The target is the beta(1,3)galactosyltransferase EpsH from Peptostreptococcus porci.

Target sequence: MIFVILGTQKHQFDRLLKQIDILVEKKVIRDEVFAQIGNSSYTPVNYGFKRFLSKLEFDEIIKKLSLVLTHAGTGSIMTALKYEKIVIAVPRLSKYNEHVDDHQIQIIDQLGDMGVIIPCRELENLEEVYLNSQKDVLKKYVSNRDEMIDDIDKFICDLFSL

Starting binder: GPIEVKNGLLKYVDDKNDEAEAVAKAGEDDMVDKLLSIMDQVLDAFDATIMAIAAIPGSYTKDDDKKYKAFRMKLYLQLVAQPIYLLLSR

Folding the sequences together gives this model.
Amino acid sequence: MIFVILGTQKHQFDRLLKQIDILVEKKVIRDEVFAQIGNSSYTPVNYGFKRFLSKLEFDEIIKKLSLVLTHAGTGSIMTALKYEKIVIAVPRLSKYNEHVDDHQIQIIDQLGDMGVIIPCRELENLEEVYLNSQKDVLKKYVSNRDEMIDDIDKFICDLFSL
Amino acid sequence: GPIEVKNGLLKYVDDKNDEAEAVAKAGEDDMVDKLLSIMDQVLDAFDATIMAIAAIPGSYTKDDDKKYKAFRMKLYLQLVAQPIYLLLSR
Repeated sequence: MIFVILGTQKHQFDRLLKQIDILVEKKVIRDEVFAQIGNSSYTPVNYGFKRFLSKLEFDEIIKKLSLVLTHAGTGSIMTALKYEKIVIAVPRLSKYNEHVDDHQIQIIDQLGDMGVIIPCRELENLEEVYLNSQKDVLKKYVSNRDEMIDDIDKFICDLFSL
Repeated sequence: GPIEVKNGLLKYVDDKNDEAEAVAKAGEDDMVDKLLSIMDQVLDAFDATIMAIAAIPGSYTKDDDKKYKAFRMKLYLQLVAQPIYLLLSR
């Protein structure tokens, strides 16, 4: 079973829900699909959905799944990884009125470079990204705590001429 | 002065990283919520530090505000990456 997560944001992500319907109809996605669709206007035709889940309902569903297909929300990604799920993340984009800005592109680029999620930067590539997700690919991530502290120090010094 | 305020932030960030490591090691049911809260606390402390230093002589420009917002996004991404690393390392 594939769990689709749009989060609780007020903005729609109809574009993702529609693309999933296409892939289910084409039998590219053969597994059962269940979606948390939030405030999206689009109603899935080929898969089950609910608008909102309680934290308990969400955690129970995510335990039973093998694959999470999610918007690039930090909380949704962290929860899926806590339960050791394969995560495909699709960024919400401001040009489609899916978010106020494009910050989710930066999230998927960072976490994809870490090798901890499978980024789907372009929704048109979801078929290929999904089919390749059946081959587990992991990268090693190295903690960069000292670099973060140095970056803050240098930034403040540079900004204020300290 | 500005250097002391900055150094206070750097120590605070270091201490919050220690706290995050302890939260991840404990592995309790509220681990994700606690890690996200620590991330928000660091961002809030960073924002407060910038505002405190910017209030001194009133030299903070619109160009400085753009630099701050750009760096804040970089910092946010580093803060997201660190909890993910801790989750995967437990």

All structures here are predicted, and every outcome is computed from the modelled interface rather than measured.

## Candidate 1

Q: What does A81P do in the binder's third helix?

A: Its predicted effect is negative, so the starting binder remains the template, the best design so far. A81 rests against target M114 and Y141, whereas the proline variant cannot be placed reliably. Proline lacks a backbone amide hydrogen and may distort the helix.

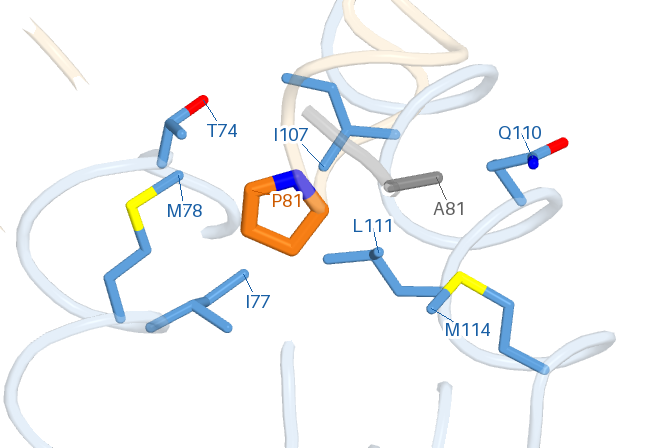
A81P overlaid on the template's pose near target Q110, L111 and M114, with the old side chain gray, the new one orange and target residues blue. The close-ups each come from a single predicted structure, whose polar contacts are dashed; the text goes by what most predictions agree on, which may be fewer bonds.

## Candidate 2

Q: How does L9N, in the first helix, fare?

A: It is far inferior by the score. L9 only grazes target I152 and I156, yet with asparagine the binder's placement becomes uncertain. Such light contacts hardly explain the drop; perhaps leucine supports the binder's own fold.

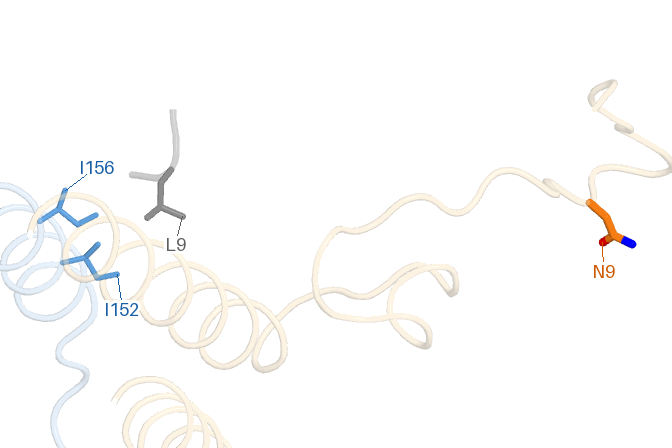
L9N overlaid on the template's pose beside target I152 and I156.

## Candidate 3

Q: What follows from I84V in the third helix?

A: The predicted effect is strongly positive, and this becomes the template. I84 touches target M78, L81, M114 and V116. Valine, one carbon smaller, keeps L81 and V116 and exchanges the methionines for L111. Binder L88 also reaches target L81, and binder Q82 meets target R145. The smaller side chain may let the helix settle more snugly into this hydrophobic patch.

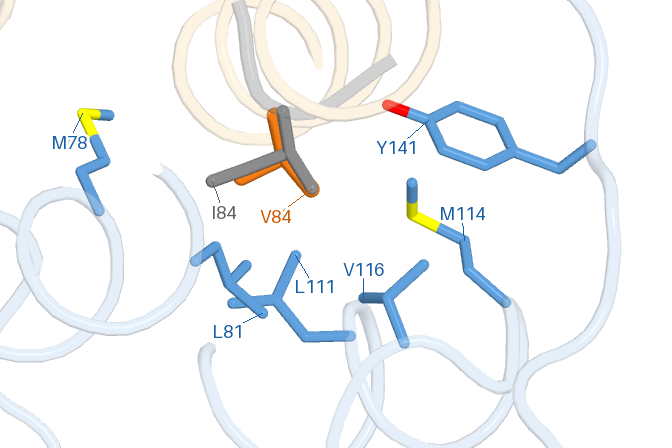
I84V among target M78, L81, L111, M114 and V116.

## Candidate 4

Q: What happens with D14G in the first helix?

A: By the score, it is far inferior to the template. D14 forms a salt bridge with target R145 and touches I149; glycine retains only the backbone hydrogen bond to R145. Binder E21 loses its bridge to that arginine too. Lost charge pairing and glycine's flexibility probably both contribute.

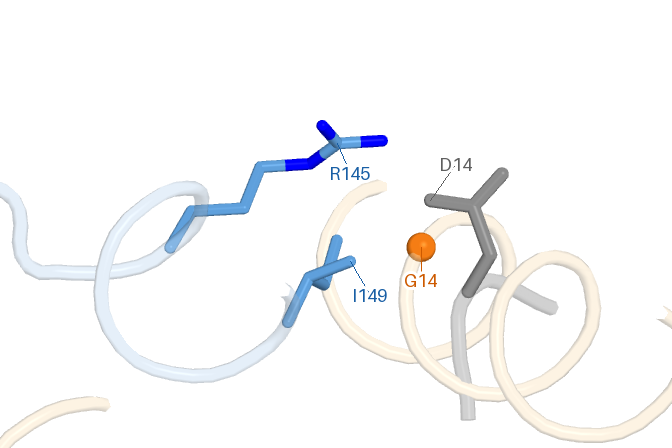
D14G beside target R145 and I149.

## Candidate 5

Q: How does L79M, in the third helix, compare with the template?

A: It has a large negative predicted effect. Both side chains lie against target M148, though binder Q78 loses its backbone hydrogen bond to target N144. The contacts explain little here; branched leucine may fill the space better than flexible methionine.

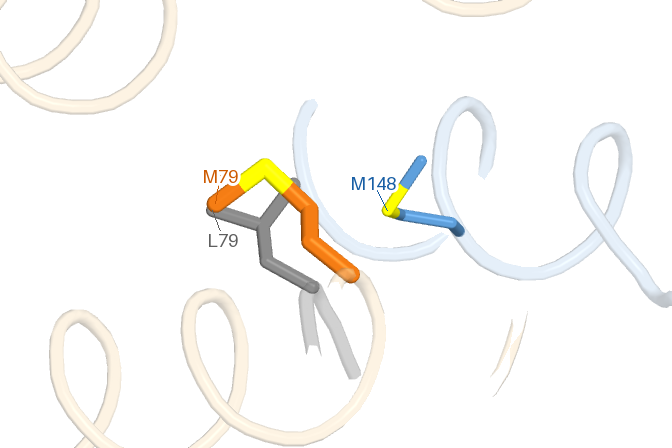
L79M next to target M148.

## Candidate 6

Q: And L79Y at the same position?

A: This is also far inferior by the score, so L79 stays. Tyrosine keeps the contact with target M148 and adds hydrogen bonds to D151 and the backbone of E147. However, the binder shifts: its second-helix residues M31, V32 and L36 lose contacts at target K82 or M78. The bulky ring seems to gain local bonds at the expense of the overall fit.

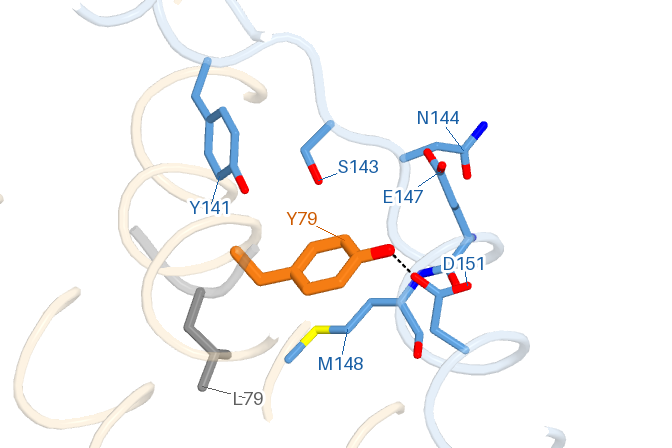
L79Y near target E147, M148 and D151, with the old binder overlaid on the new pose.

## Candidate 7

Q: What does N17L change in the first helix?

A: The predicted effect is about neutral, and the template stands. Asparagine touches target R145, and leucine extends this to M148 and I149. Meanwhile binder Q82 loses a hydrogen bond to the backbone of target N144, which may offset the added hydrophobic contact.

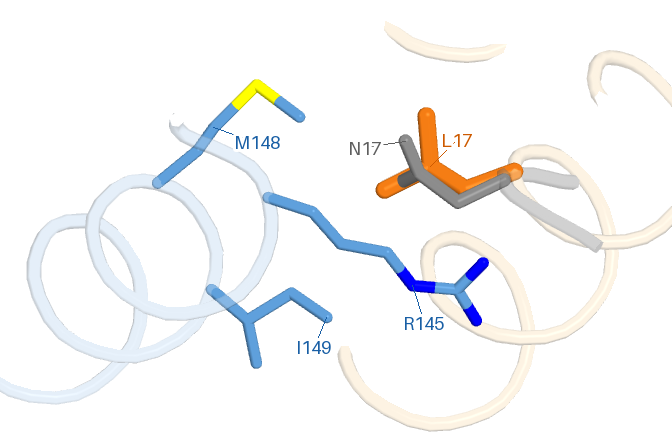
N17L with target R145, M148 and I149.

## Candidate 8

Q: What about N17A instead?

A: This substitution is inferior by the score. Alanine still meets target R145, but binder Q78 and Q82 lose backbone-mediated hydrogen bonds with target N144, although Q82 forms another with that residue. Unlike leucine, alanine reaches no additional target residues, so it may have less to offer in compensation.

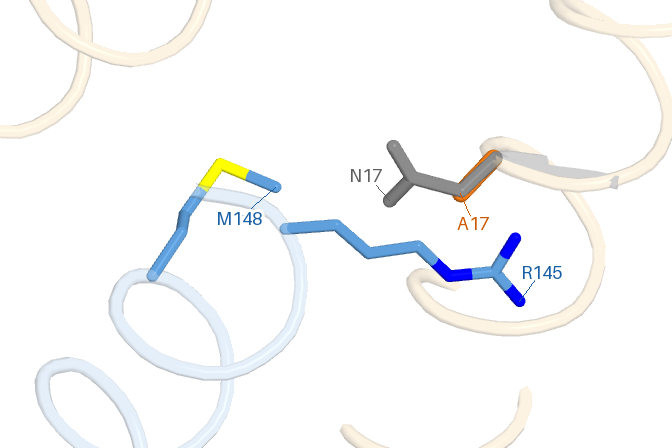
N17A near target R145 and M148.

## Candidate 9

Q: How does the third helix respond to Y85E?

A: The predicted effect is strongly negative. Tyrosine lies along target Y141, V142 and S143, while glutamate misses V142. Binder Q78 and Q82 also lose hydrogen bonds to target N144 and S143, respectively. A broad aromatic ring probably braces against this target loop better than a flexible, charged side chain.

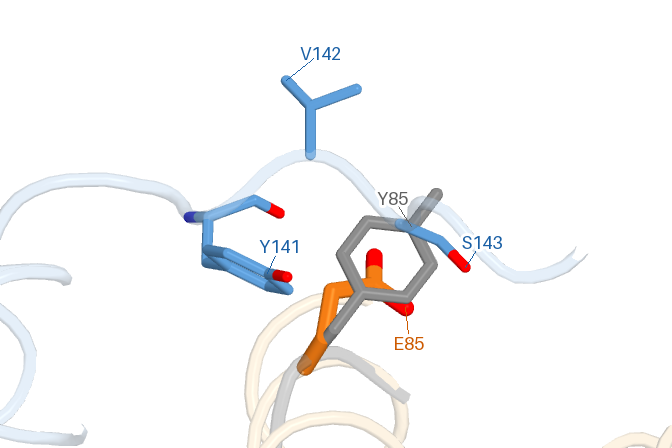
Y85E alongside target Y141, V142 and S143.

## Candidate 10

Q: What comes of L87I, near the end of the third helix?

A: It is far superior by the score and joins I84V in the template. Leucine contacts target M78 and K82; isoleucine keeps both and adds L81. Elsewhere, binder I3 and Q82 gain packing against target L162 and S143, respectively. The two side chains are isomers, which suggests that branching nearer the backbone suits this surface.

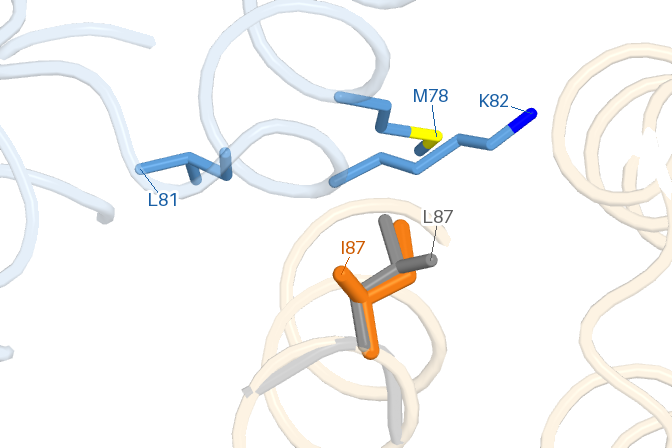
L87I beside target M78, L81 and K82.

## Candidate 11

Q: Where does Q78S, in the third helix, rank?

A: It is roughly level with the template and is not carried forward. Serine gives up glutamine's contact with target M148 and hydrogen bond to D151, but preserves the backbone bond to N144. Binder Q82 gains packing against target N144. The glutamine side chain therefore appears dispensable.

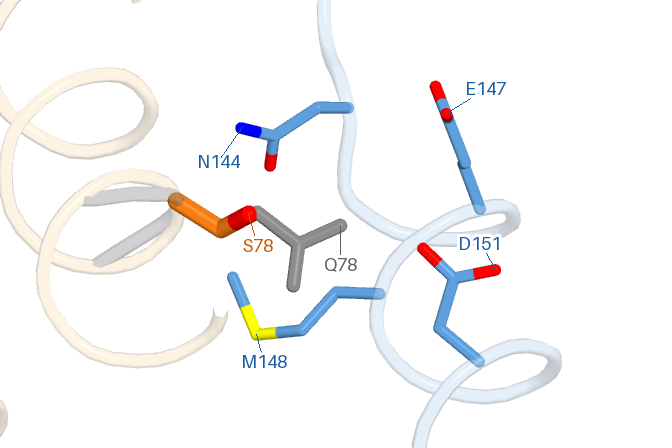
Q78S with target N144, M148 and D151.

## Candidate 12

Q: What is the result of M31W in the second helix?

A: The predicted effect is large and negative. Either residue touches target K82, but with tryptophan, binder D29 loses its backbone hydrogen bond to that lysine, and binder Q82 loses packing against target S143 and R145. The large indole may nudge the binder out of its close fit.

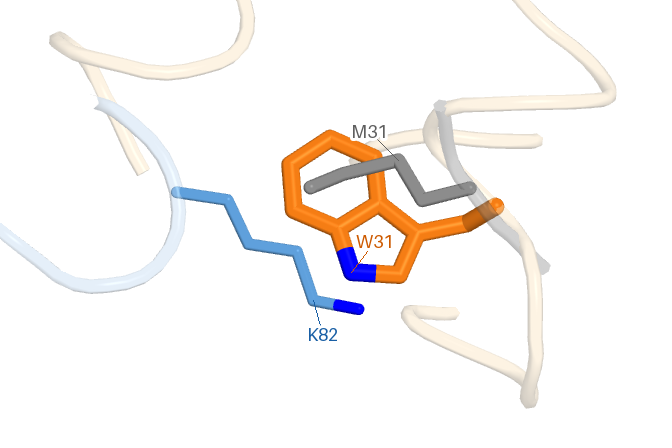
M31W next to target K82.

## Candidate 13

Q: How does I3V, early in the first helix, turn out?

A: By the score, it is inferior. Isoleucine rests on target L162, which the shorter valine scarcely reaches. Binder L77 gains a contact with target Q110, apparently too little to make up for the reduced hydrophobic coverage.

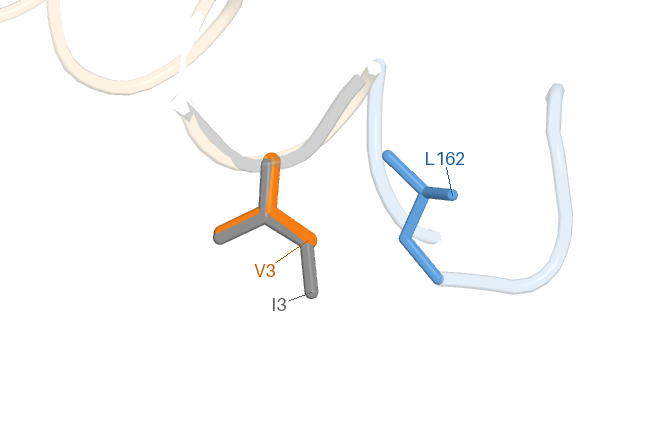
I3V near target L162.

## Candidate 14

Q: What does Q78R do in the third helix?

A: It makes the design far inferior by the score. Arginine replaces glutamine's hydrogen bond to target D151 with a salt bridge, keeps M148 and reaches E147. Yet binder Q82 loses packing against target S143 and its bond to the N144 backbone, and binder D14 approaches the like-charged target D146. Since serine is tolerated, arginine's bulk or charge may be disturbing the neighboring contacts.

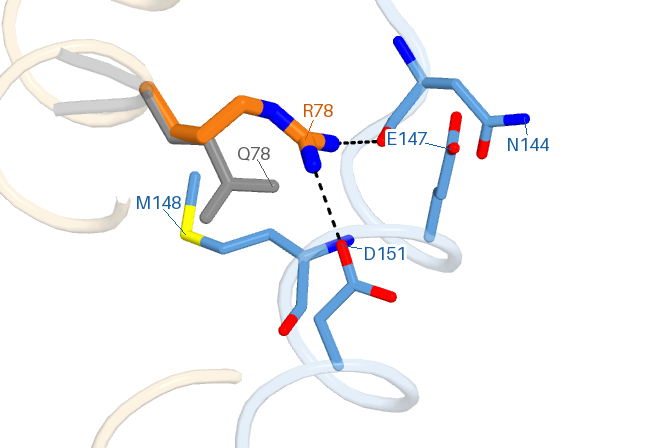
Q78R among target N144, E147, M148 and D151.

## Candidate 15

Q: What happens with P83M in the third helix?

A: The predicted effect is positive, and the substitution enters the template. Both residues contact target M78, which binder L35 now reaches too. Binder L10 and Q82 gain contacts with target I149 and M148, respectively. Methionine restores a backbone amide hydrogen and offers a longer hydrophobic side chain, either of which could help.

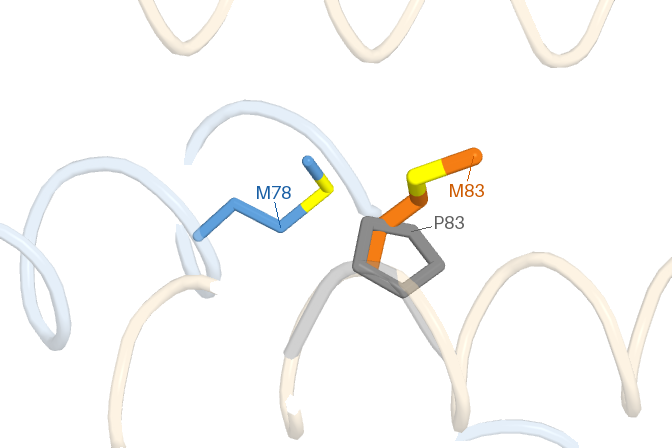
P83M beside target M78.

## The resulting design

Candidate 15, carrying P83M+I84V+L87I, is the best overall. It is far superior to the starting binder by the score, and its interface is predicted with confidence.

Final binder: GPIEVKNGLLKYVDDKNDEAEAVAKAGEDDMVDKLLSIMDQVLDAFDATIMAIAAIPGSYTKDDDKKYKAFRMKLYLQLVAQMVYLILSR

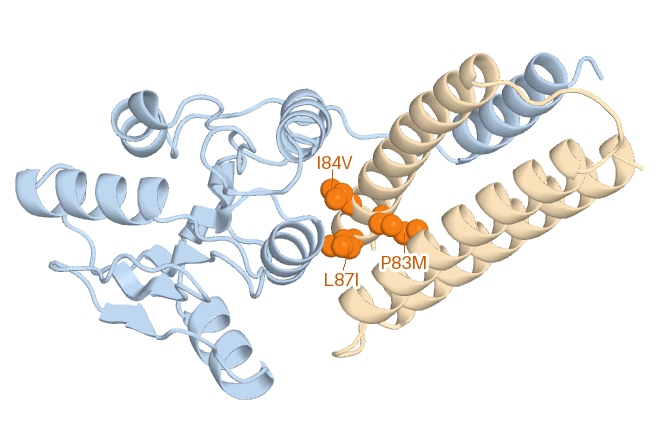
The final complex, with the target pale blue, the binder pale orange and the P83M+I84V+L87I side chains as orange spheres.

## What the target asks of a binder

The predictions favor closely fitted hydrophobic side chains on the binder's third helix: leucine at 79 against target M148, methionine at 83 against M78, valine at 84 against L81, L111 and V116, and isoleucine at 87 against M78, L81 and K82. Along the target's 141–145 stretch, they favor tyrosine at binder position 85, intact hydrogen bonds from binder Q82, and aspartate at 14, which joins binder D18 and E21 in pairing with target R145. Binder I3 and L9 are best retained, while position 17 tolerates leucine and 78 tolerates serine.

The predictions disfavor proline at binder position 81, glycine at 14, alanine at 17, methionine at 79 and glutamate at 85. They also disfavor the bulkier residues tried at 31, 78 and 79, even when these add a hydrogen bond or salt bridge, apparently because the fit of the whole interface matters more than one new contact.